# Fitting a helical minibinder to a mycobacterial STAS domain

This site asks a binder to cover nonpolar side chains while accommodating the polar groups scattered among them. The target is a STAS domain-containing protein from Mycobacteriaceae. Its strands present Leu29 and Met35 alongside Arg25, Arg27 and Thr33, and a helical surface adds Ile123, Val124, Val127 and Ala128. Burying such carbon-rich surface is generally favorable, but burying a charge or a hydrogen-bonding group without a partner is costly.

Target sequence: MVTAKTTPGAVLRLTSSRSDDGFIRARALSDSTIMITVFGDIDAASAEDLCDGIERHLGRHSQLVLDFSRVGFFGTAGFEVLSRLHARCQRAGVDWVLVPGPEVARLLRICDPNNVLRTAPNIVSAVAVLSRLPHRTSHLRAVAR

Starting minibinder, 63 residues: NAINLTEKELFEVFDILRESMKKGDSEEKAYEKFKKRVKKYDSADDEEVYRLFKMIIAFLRSA

Structure prediction before any mutation:
């Protein structure tokens, strides 16, 4: 077993450990909005742990910016992550916007032709999209009950 | 919205506006601080900078 190290720029496959397969940075933009940036590759080996990692950060925020612009590989396992996340956010009343980057955007044109997932070309645009939505002040607390 | 900021730059301008709001700065004073910083990052015209300012302020106020 190899102990993972917290080093900047580490990719998901660096340690071959099965404990964490995603590199995620989460920072609150406001009391209501969290921004999650994902690094590395999203494939069958990393998808489940990455999805769990993202979901751990959804606790008290009603809005999410999910930034995939630094994701390298993104295949159908990645789209399954986004689909499951979408369903979770719908149930929890969390509005979210994906920043996909070029490779992810290309796959979404094939996999999400009806634009079910809300996207923006960059993080400033993502914030602008969220700013136009109605605020949700206690929805997550109600869902937790 | 034509202005594009990096993650670091976005959080920097958010911090500027949060601090200005905590100090009780007038909207005009907050805008001047914001514009000075954004102009270091992007060559957008004043109208675009002002629209971004109003969007972020509204976002931070939960308006």

All structures and binding effects described here are computed, and none has been measured.

At the start, the binder's first helix lays Leu10, Phe11 and Phe14 against the target's Leu29, while its Glu7 forms a salt bridge with the target's Arg25. The binder's Leu5 meets the target's Val124, and Met55 and Phe59, in its third helix, rest on the target's Val127. Each round makes substitutions in the running best, initially this starting binder, and is judged against it.

## Round 1: leucine 5 to phenylalanine and phenylalanine 11 to leucine

Changing leucine 5 to phenylalanine and phenylalanine 11 to leucine is predicted to destabilize the complex greatly. Leu5, in the binder's opening loop, lies against the target's Val124, while Phe11 spans the target's Arg27, Ala28, Leu29 and Met35. The variant has no reliable bound arrangement. The exchange preserves overall composition, so shape and placement presumably matter, though either substitution could be responsible. Neither is kept.

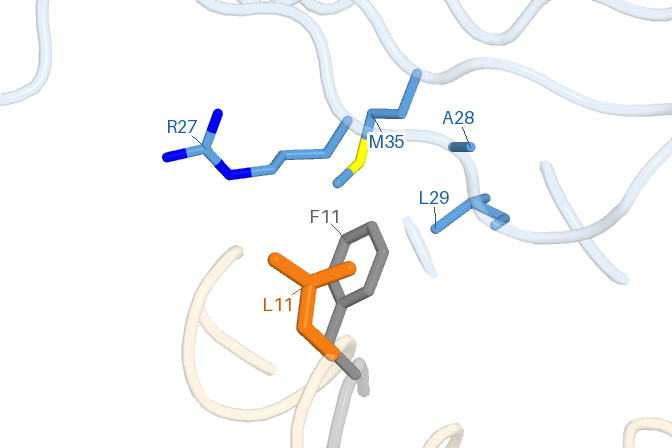
Phenylalanine 11 to leucine beside the target's Arg27, Ala28, Leu29 and Met35, with the old side chain gray, the new one orange and target residues blue. Dashes in these pictures mark polar contacts in a single prediction; the text counts only contacts that most of the models share.

## Round 2: leucine 5 to arginine

On its own, leucine 5 to arginine is predicted to destabilize the complex severely. A compact hydrocarbon against the target's Val124 becomes a long, charged side chain, and no convincing pose emerges. Valine offers a charge nothing to pair with, which may explain the loss. Leu5 stays.

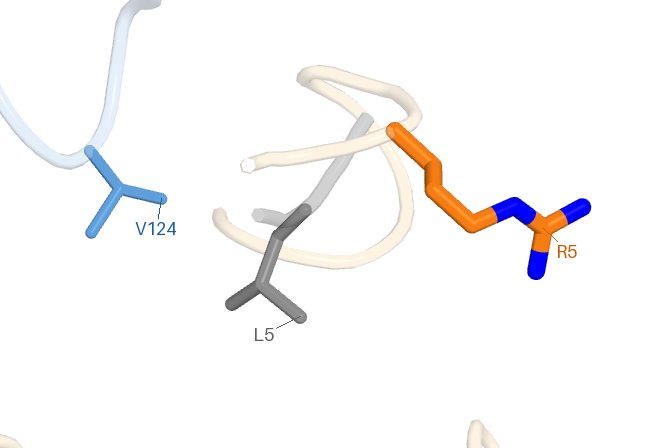
Leucine 5 to arginine near the target's Val124, with the variant laid onto the earlier pose.

## Round 3: methionine 55 to lysine and leucine 60 to arginine

A large destabilization is predicted for methionine 55 to lysine together with leucine 60 to arginine. Both sit in the binder's third helix, where Met55 covers the target's Val127, Ala128 and Ser131 and Leu60 only grazes its Leu29. The variant cannot be placed with confidence. Two new charges beside largely nonpolar surface are a plausible cause, but their effects cannot be separated. Both are dropped.

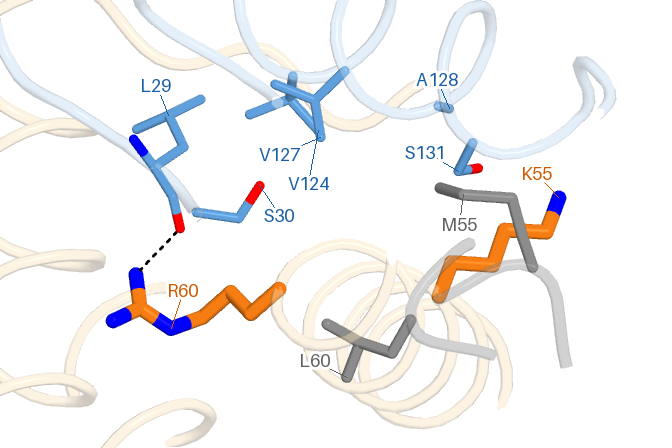
Methionine 55 to lysine and leucine 60 to arginine, with the target's Leu29, Ser30, Val124, Val127, Ala128 and Ser131.

## Round 4: asparagine 4 to tyrosine

Asparagine 4 to tyrosine is predicted to leave the complex far less stable. The binder's Asn4 nestles against Asn122 in a target loop, whereas the tyrosine variant finds no dependable pose. The ring may be too bulky here, or the binder's loop may rely on backbone shapes that asparagine adopts more readily. Asn4 remains.

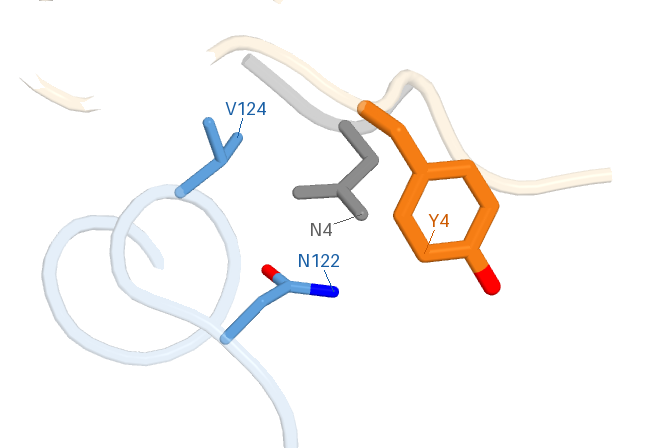
Asparagine 4 to tyrosine near the target's Asn122 and Val124, with the variant laid onto the earlier pose.

## Round 5: alanine 63 to asparagine

Alanine 63 to asparagine is predicted to stabilize the complex greatly. As alanine, the binder's last residue makes no lasting contact. As asparagine, it rests against the target's Ser32 and hydrogen-bonds to Thr33. A short amide suits these small polar residues and probably helps secure the chain's end, although the binder's Met55 loses touch with the target's Ser131. This variant becomes the running best.

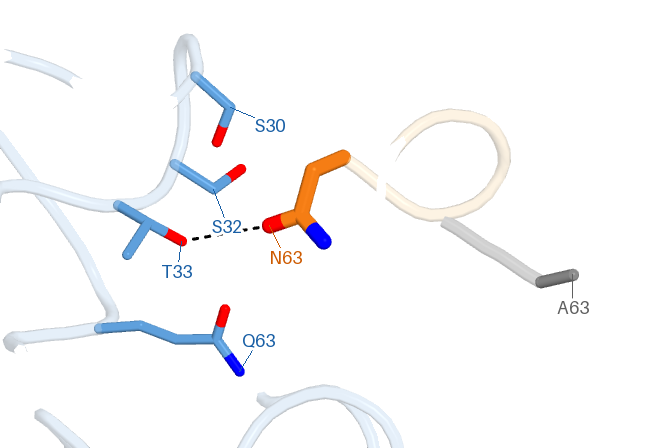
Alanine 63 to asparagine among the target's Ser30, Ser32, Thr33 and Gln63, with the old binder laid onto the new pose.

## Round 6: leucine 5 to tyrosine

With leucine 5 to tyrosine, the complex is predicted to be strongly destabilized. Leucine's contact with the target's Val124 gives way to no trustworthy pose at all. Tyrosine is uncharged, so charge cannot be the whole story at this position. Like arginine, it is larger and more polar than leucine, and either property could spoil the fit. The running best is unchanged.

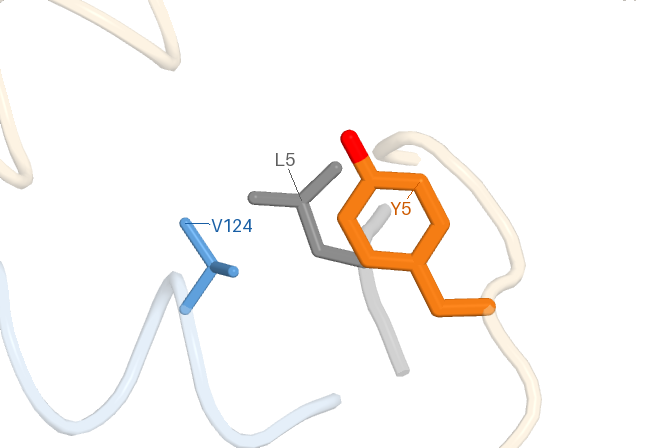
Leucine 5 to tyrosine beside the target's Val124.

## Round 7: leucine 5 to glutamine and phenylalanine 11 to leucine

Pairing leucine 5 to glutamine with phenylalanine 11 to leucine is predicted to destabilize the complex sharply. In the running best, these binder positions touch the target's Val124 and its Arg27 to Leu29 stretch, respectively. The variant's placement is uncertain. Added polarity at the first and lost surface at the second could both contribute, and neither substitution is retained.

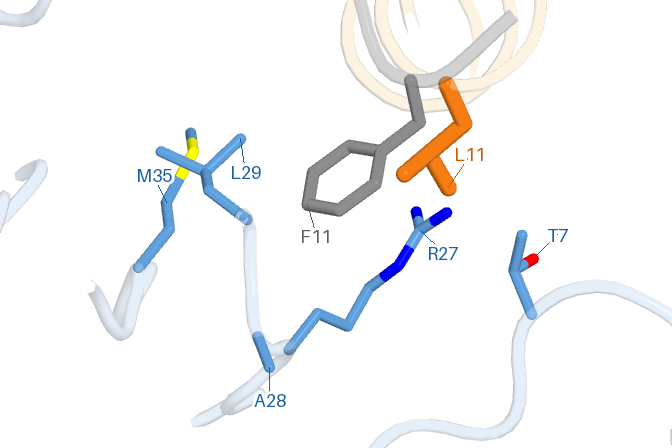
Phenylalanine 11 to leucine with the target's Thr7, Arg27, Ala28, Leu29 and Met35, the variant laid onto the earlier pose.

## Round 8: phenylalanine 11 to alanine and leucine 52 to valine

Phenylalanine 11 to alanine, combined with leucine 52 to valine, brings a large predicted loss of stability and no credible pose. Alanine removes the ring that covers the target's Arg27, Ala28 and Leu29. The binder's Leu52 merely brushes the target's Val124, so the missing ring is the likelier cause, though valine is also a poorer helix former than leucine. Both are discarded.

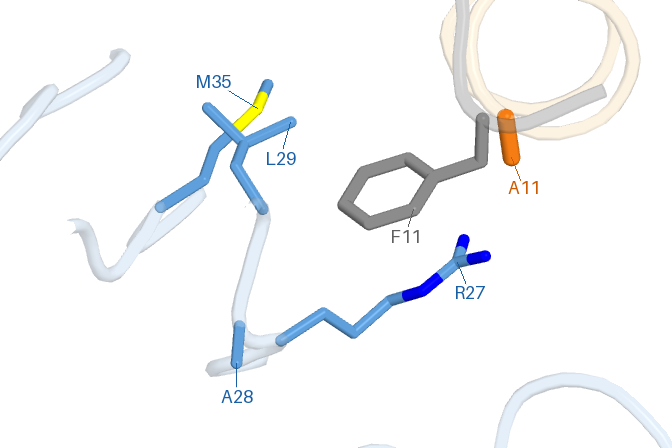
Phenylalanine 11 to alanine with the target's Arg27, Ala28, Leu29 and Met35, the variant laid onto the earlier pose.

## Round 9: alanine 58 to glycine

Alanine 58 to glycine is predicted to stabilize the complex. Neither residue, in the binder's third helix, makes a steady contact with the target, so the contacts do not explain the gain. Glycine usually weakens helices, which makes this a poor basis for a general rule. Gly58 joins Asn63 in the running best.

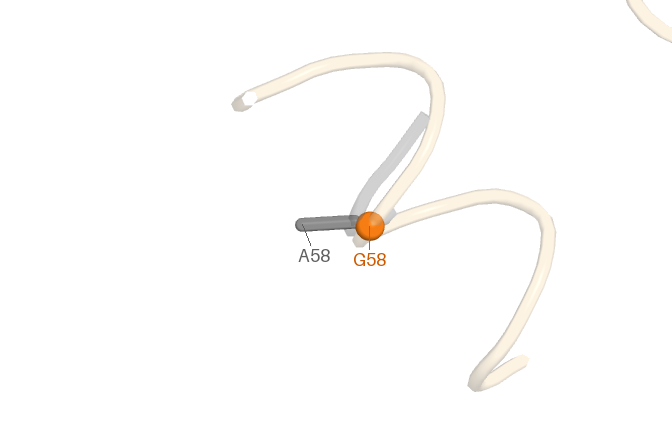
Alanine 58 to glycine, with no target residue close enough to draw.

## Round 10: leucine 5 to valine and asparagine 63 to glutamine

The combination of leucine 5 to valine and asparagine 63 to glutamine is predicted to destabilize the complex heavily. The shorter valine no longer holds the target's Val124. The binder's new glutamine leaves the target's Ser32 and hydrogen-bonds to its Ser30, Thr33 and Gln63.

The pose also shifts. The binder's Leu52 and Met55 settle on the target's Val124, and its Ser62 meets the target's Ser131, but its Asn4, Phe11 and Met55 lose the target's Asn122, Ala28 and Val127, respectively. The new contacts apparently cannot repay those lost, and the pair is set aside.

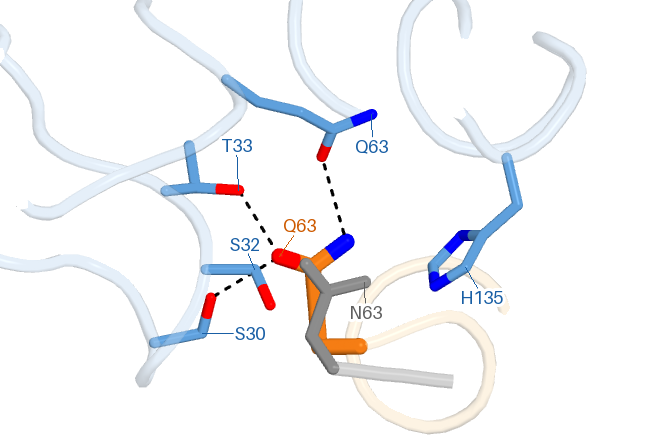
Asparagine 63 to glutamine among the target's Ser30, Ser32, Thr33, Gln63 and His135.

## Round 11: isoleucine 3 to leucine

Isoleucine 3 to leucine is predicted to destabilize the complex by a wide margin. Both isomers only skim the target's Val124, leaving the result unexplained by contacts. Moving the side-chain branch might alter the shape of the binder's opening loop. Ile3 is retained.

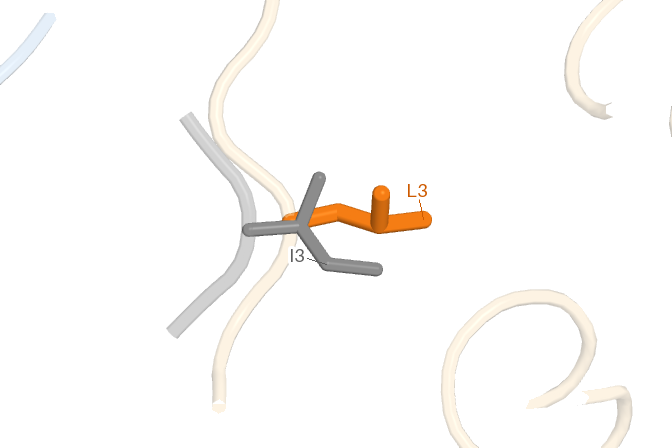
Isoleucine 3 to leucine, with no target residue near enough to be shown.

## Round 12: leucine 10 to valine and phenylalanine 11 to lysine

Substituting leucine 10 to valine and phenylalanine 11 to lysine is predicted to destabilize the complex greatly. The binder's Leu10 reaches the target's Ile123, and Phe11 covers the target's Arg27, Ala28, Leu29 and Met35. No reliable pose survives. Valine may fall short, while lysine would put a positive charge near the target's Arg27. Neither goes forward.

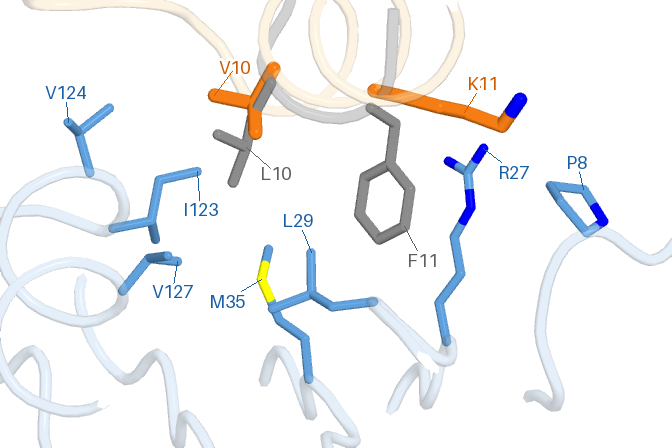
Leucine 10 to valine and phenylalanine 11 to lysine with the target's Pro8, Arg27, Leu29, Met35, Ile123, Val124 and Val127, the variant laid onto the earlier pose.

## Round 13: alanine 2 to tyrosine and arginine 18 to lysine

Together, alanine 2 to tyrosine and arginine 18 to lysine are predicted to stabilize the complex. Where the binder's Ala2 has no steady partner, tyrosine lies across the target's Val124 and Ala128. Lysine preserves arginine's hydrogen bond to the backbone of the target's Leu29, and the binder's Asn63 gains a backbone hydrogen bond with the target's Ser32. Extra nonpolar coverage is an appealing explanation, but neither substitution is tested alone. Both enter the running best.

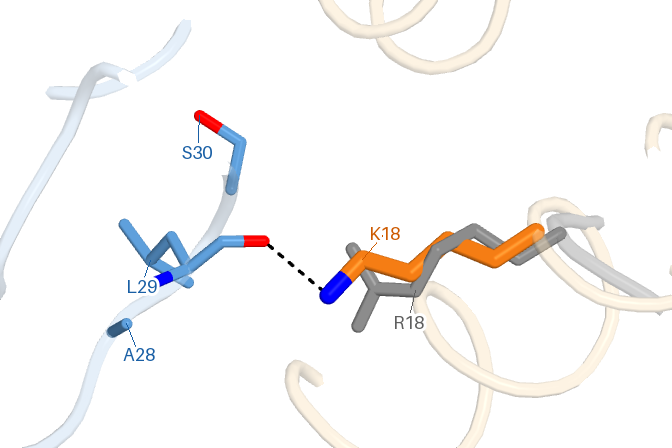
Arginine 18 to lysine beside the target's Ala28, Leu29 and Ser30.

## Round 14: phenylalanine 11 to glutamine and asparagine 63 to glutamine

A steep fall in stability is predicted for phenylalanine 11 to glutamine with asparagine 63 to glutamine. The binder's Gln11 touches and hydrogen-bonds to the target's Arg27 but abandons Ala28, Leu29 and Met35. The terminal glutamine trades the backbone bond with the target's Ser32 for bonds to its Ser30, Thr33 and Gln63, and the binder's Phe59 picks up the target's Leu130. Added hydrogen bonds seem not to replace lost nonpolar packing. The running best stands.

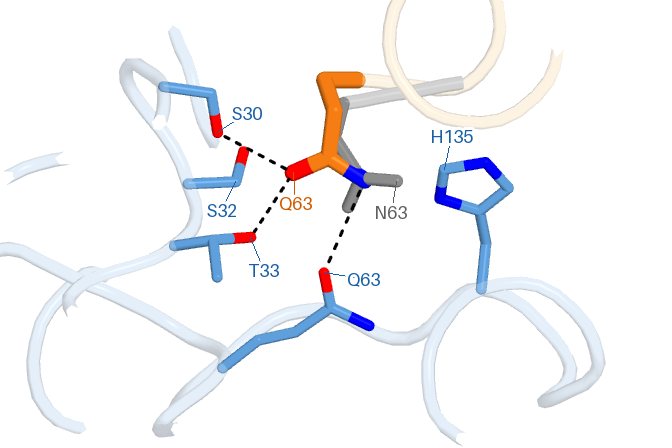
Asparagine 63 to glutamine with the target's Ser30, Ser32, Thr33, Gln63 and His135.

## Round 15: phenylalanine 11 to leucine

Made alone, phenylalanine 11 to leucine is predicted to destabilize the complex strongly. Leucine keeps the target's Arg27 and Met35 but misses Ala28 and Leu29. The binder's Glu7 also loses its hydrogen bond to the target's Thr37, while escaping the nearby like charge of Asp67. Being hydrophobic appears insufficient here, with the ring's breadth needed to span the strands. This substitution may therefore account for much of rounds 1 and 7. Phe11 stays.

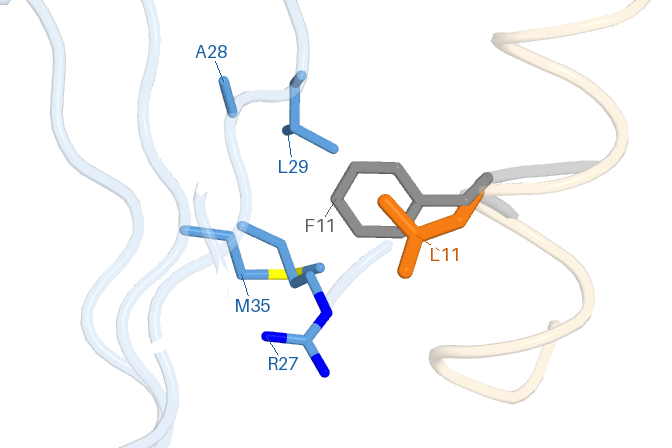
Phenylalanine 11 to leucine against the target's Arg27, Ala28, Leu29 and Met35.

## Round 16: leucine 10 to glycine and phenylalanine 14 to valine

Leucine 10 to glycine plus phenylalanine 14 to valine is predicted to make the complex much less stable. Both original residues press on the target's Leu29, and Leu10 also meets its Ile123. The variant has no well-defined pose. Shrinking both probably leaves a gap and may loosen the binder's first helix, so neither is adopted.

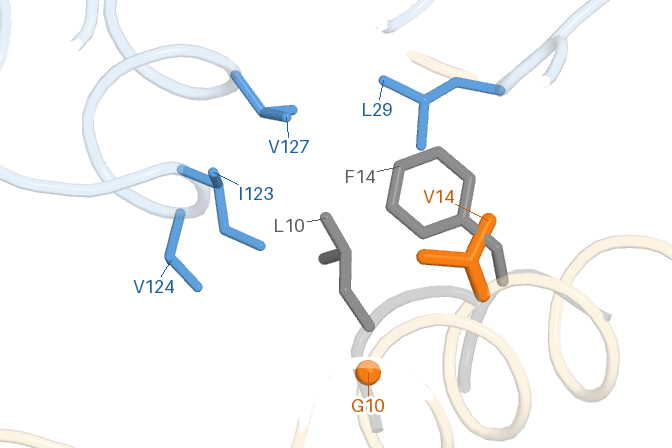
Leucine 10 to glycine and phenylalanine 14 to valine with the target's Leu29, Ile123, Val124 and Val127, the variant laid onto the earlier pose.

## Round 17: glutamate 12 to alanine

Glutamate 12 to alanine is predicted to leave the stability of the complex essentially unchanged. Although next to Phe11 in the binder's first helix, neither residue engages the target steadily, so the charge appears dispensable. The running best keeps Glu12.

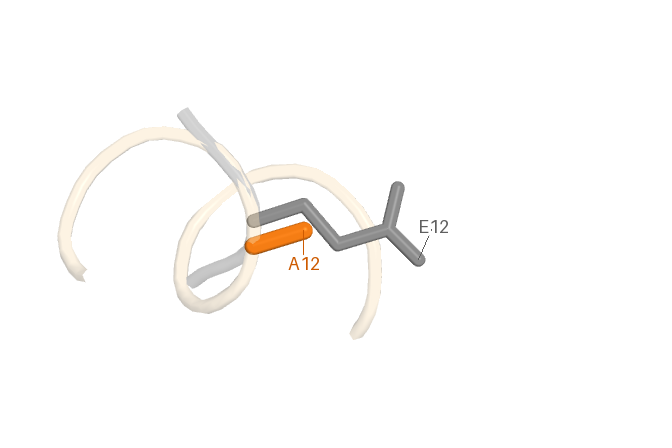
Glutamate 12 to alanine, with no target residue within drawing distance.

## Round 18: leucine 10 to methionine and phenylalanine 11 to isoleucine

Leucine 10 to methionine with phenylalanine 11 to isoleucine is predicted to destabilize the complex severely. The binder moves to another patch. Its Met10 exchanges the target's Leu29 and Ile123 for Gly75, Thr76, Phe79, Leu107 and Cys111, while its Ile11 leaves the original strand contacts for the target's Leu107 and Ile110. The binder's Asn4 and Glu7 lose contacts too. The move suggests a poorer fit at the original site, and the pair is not kept.

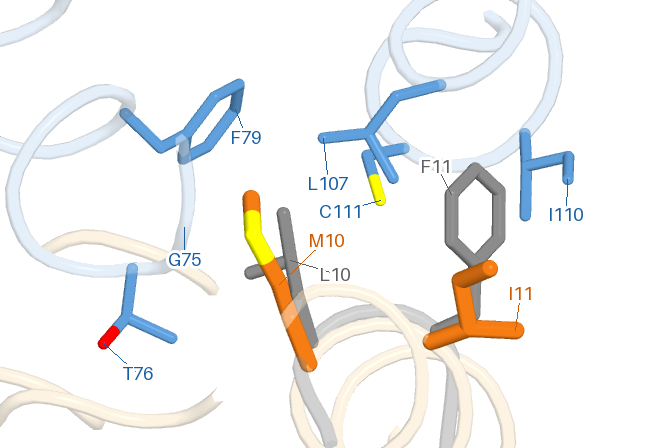
Leucine 10 to methionine and phenylalanine 11 to isoleucine with the target's Gly75, Thr76, Phe79, Leu107, Ile110 and Cys111, the old binder laid onto the new pose.

## The final design

The best design overall comes from round 13 and carries Tyr2, Lys18, Gly58 and Asn63. It is predicted to form a far more stable complex than the starting binder, with a confidently modelled interface.

Final sequence: NYINLTEKELFEVFDILKESMKKGDSEEKAYEKFKKRVKKYDSADDEEVYRLFKMIIGFLRSN

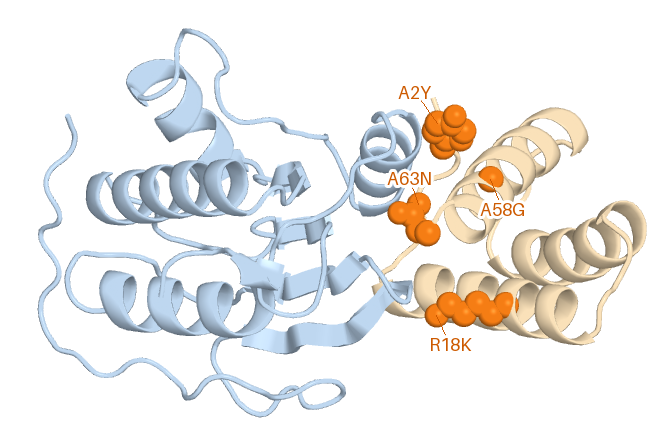
The final complex, with the target pale blue, the binder pale orange and side chains that differ from the start as orange spheres.

## What this target wants from a binder

The predictions favor a closely fitted nonpolar center. The clearest preferences are the binder's Phe11, spanning the target's Arg27, Ala28, Leu29 and Met35, and its Leu5, against the target's Val124. The binder's Leu10, Phe14 and Met55 extend that center, though they are changed only in pairs. Its Phe59 and the salt-bridging Glu7 belong to the interface but remain untested.

At the edges, the predictions favor asparagine at binder position 63, beside the target's Ser32 and Thr33, and keeping Ile3 and Asn4. They also favor Tyr2, over the target's Val124 and Ala128, together with Lys18, which donates a hydrogen bond to the target's backbone. Gly58 is favored for reasons the contacts do not reveal.

The computed results argue against smaller or polar residues at binder position 11, bulkier or charged ones at position 5, and new charges on the third helix's contact face. Extra hydrogen bonds are not predicted to rescue a design that gives up its central packing.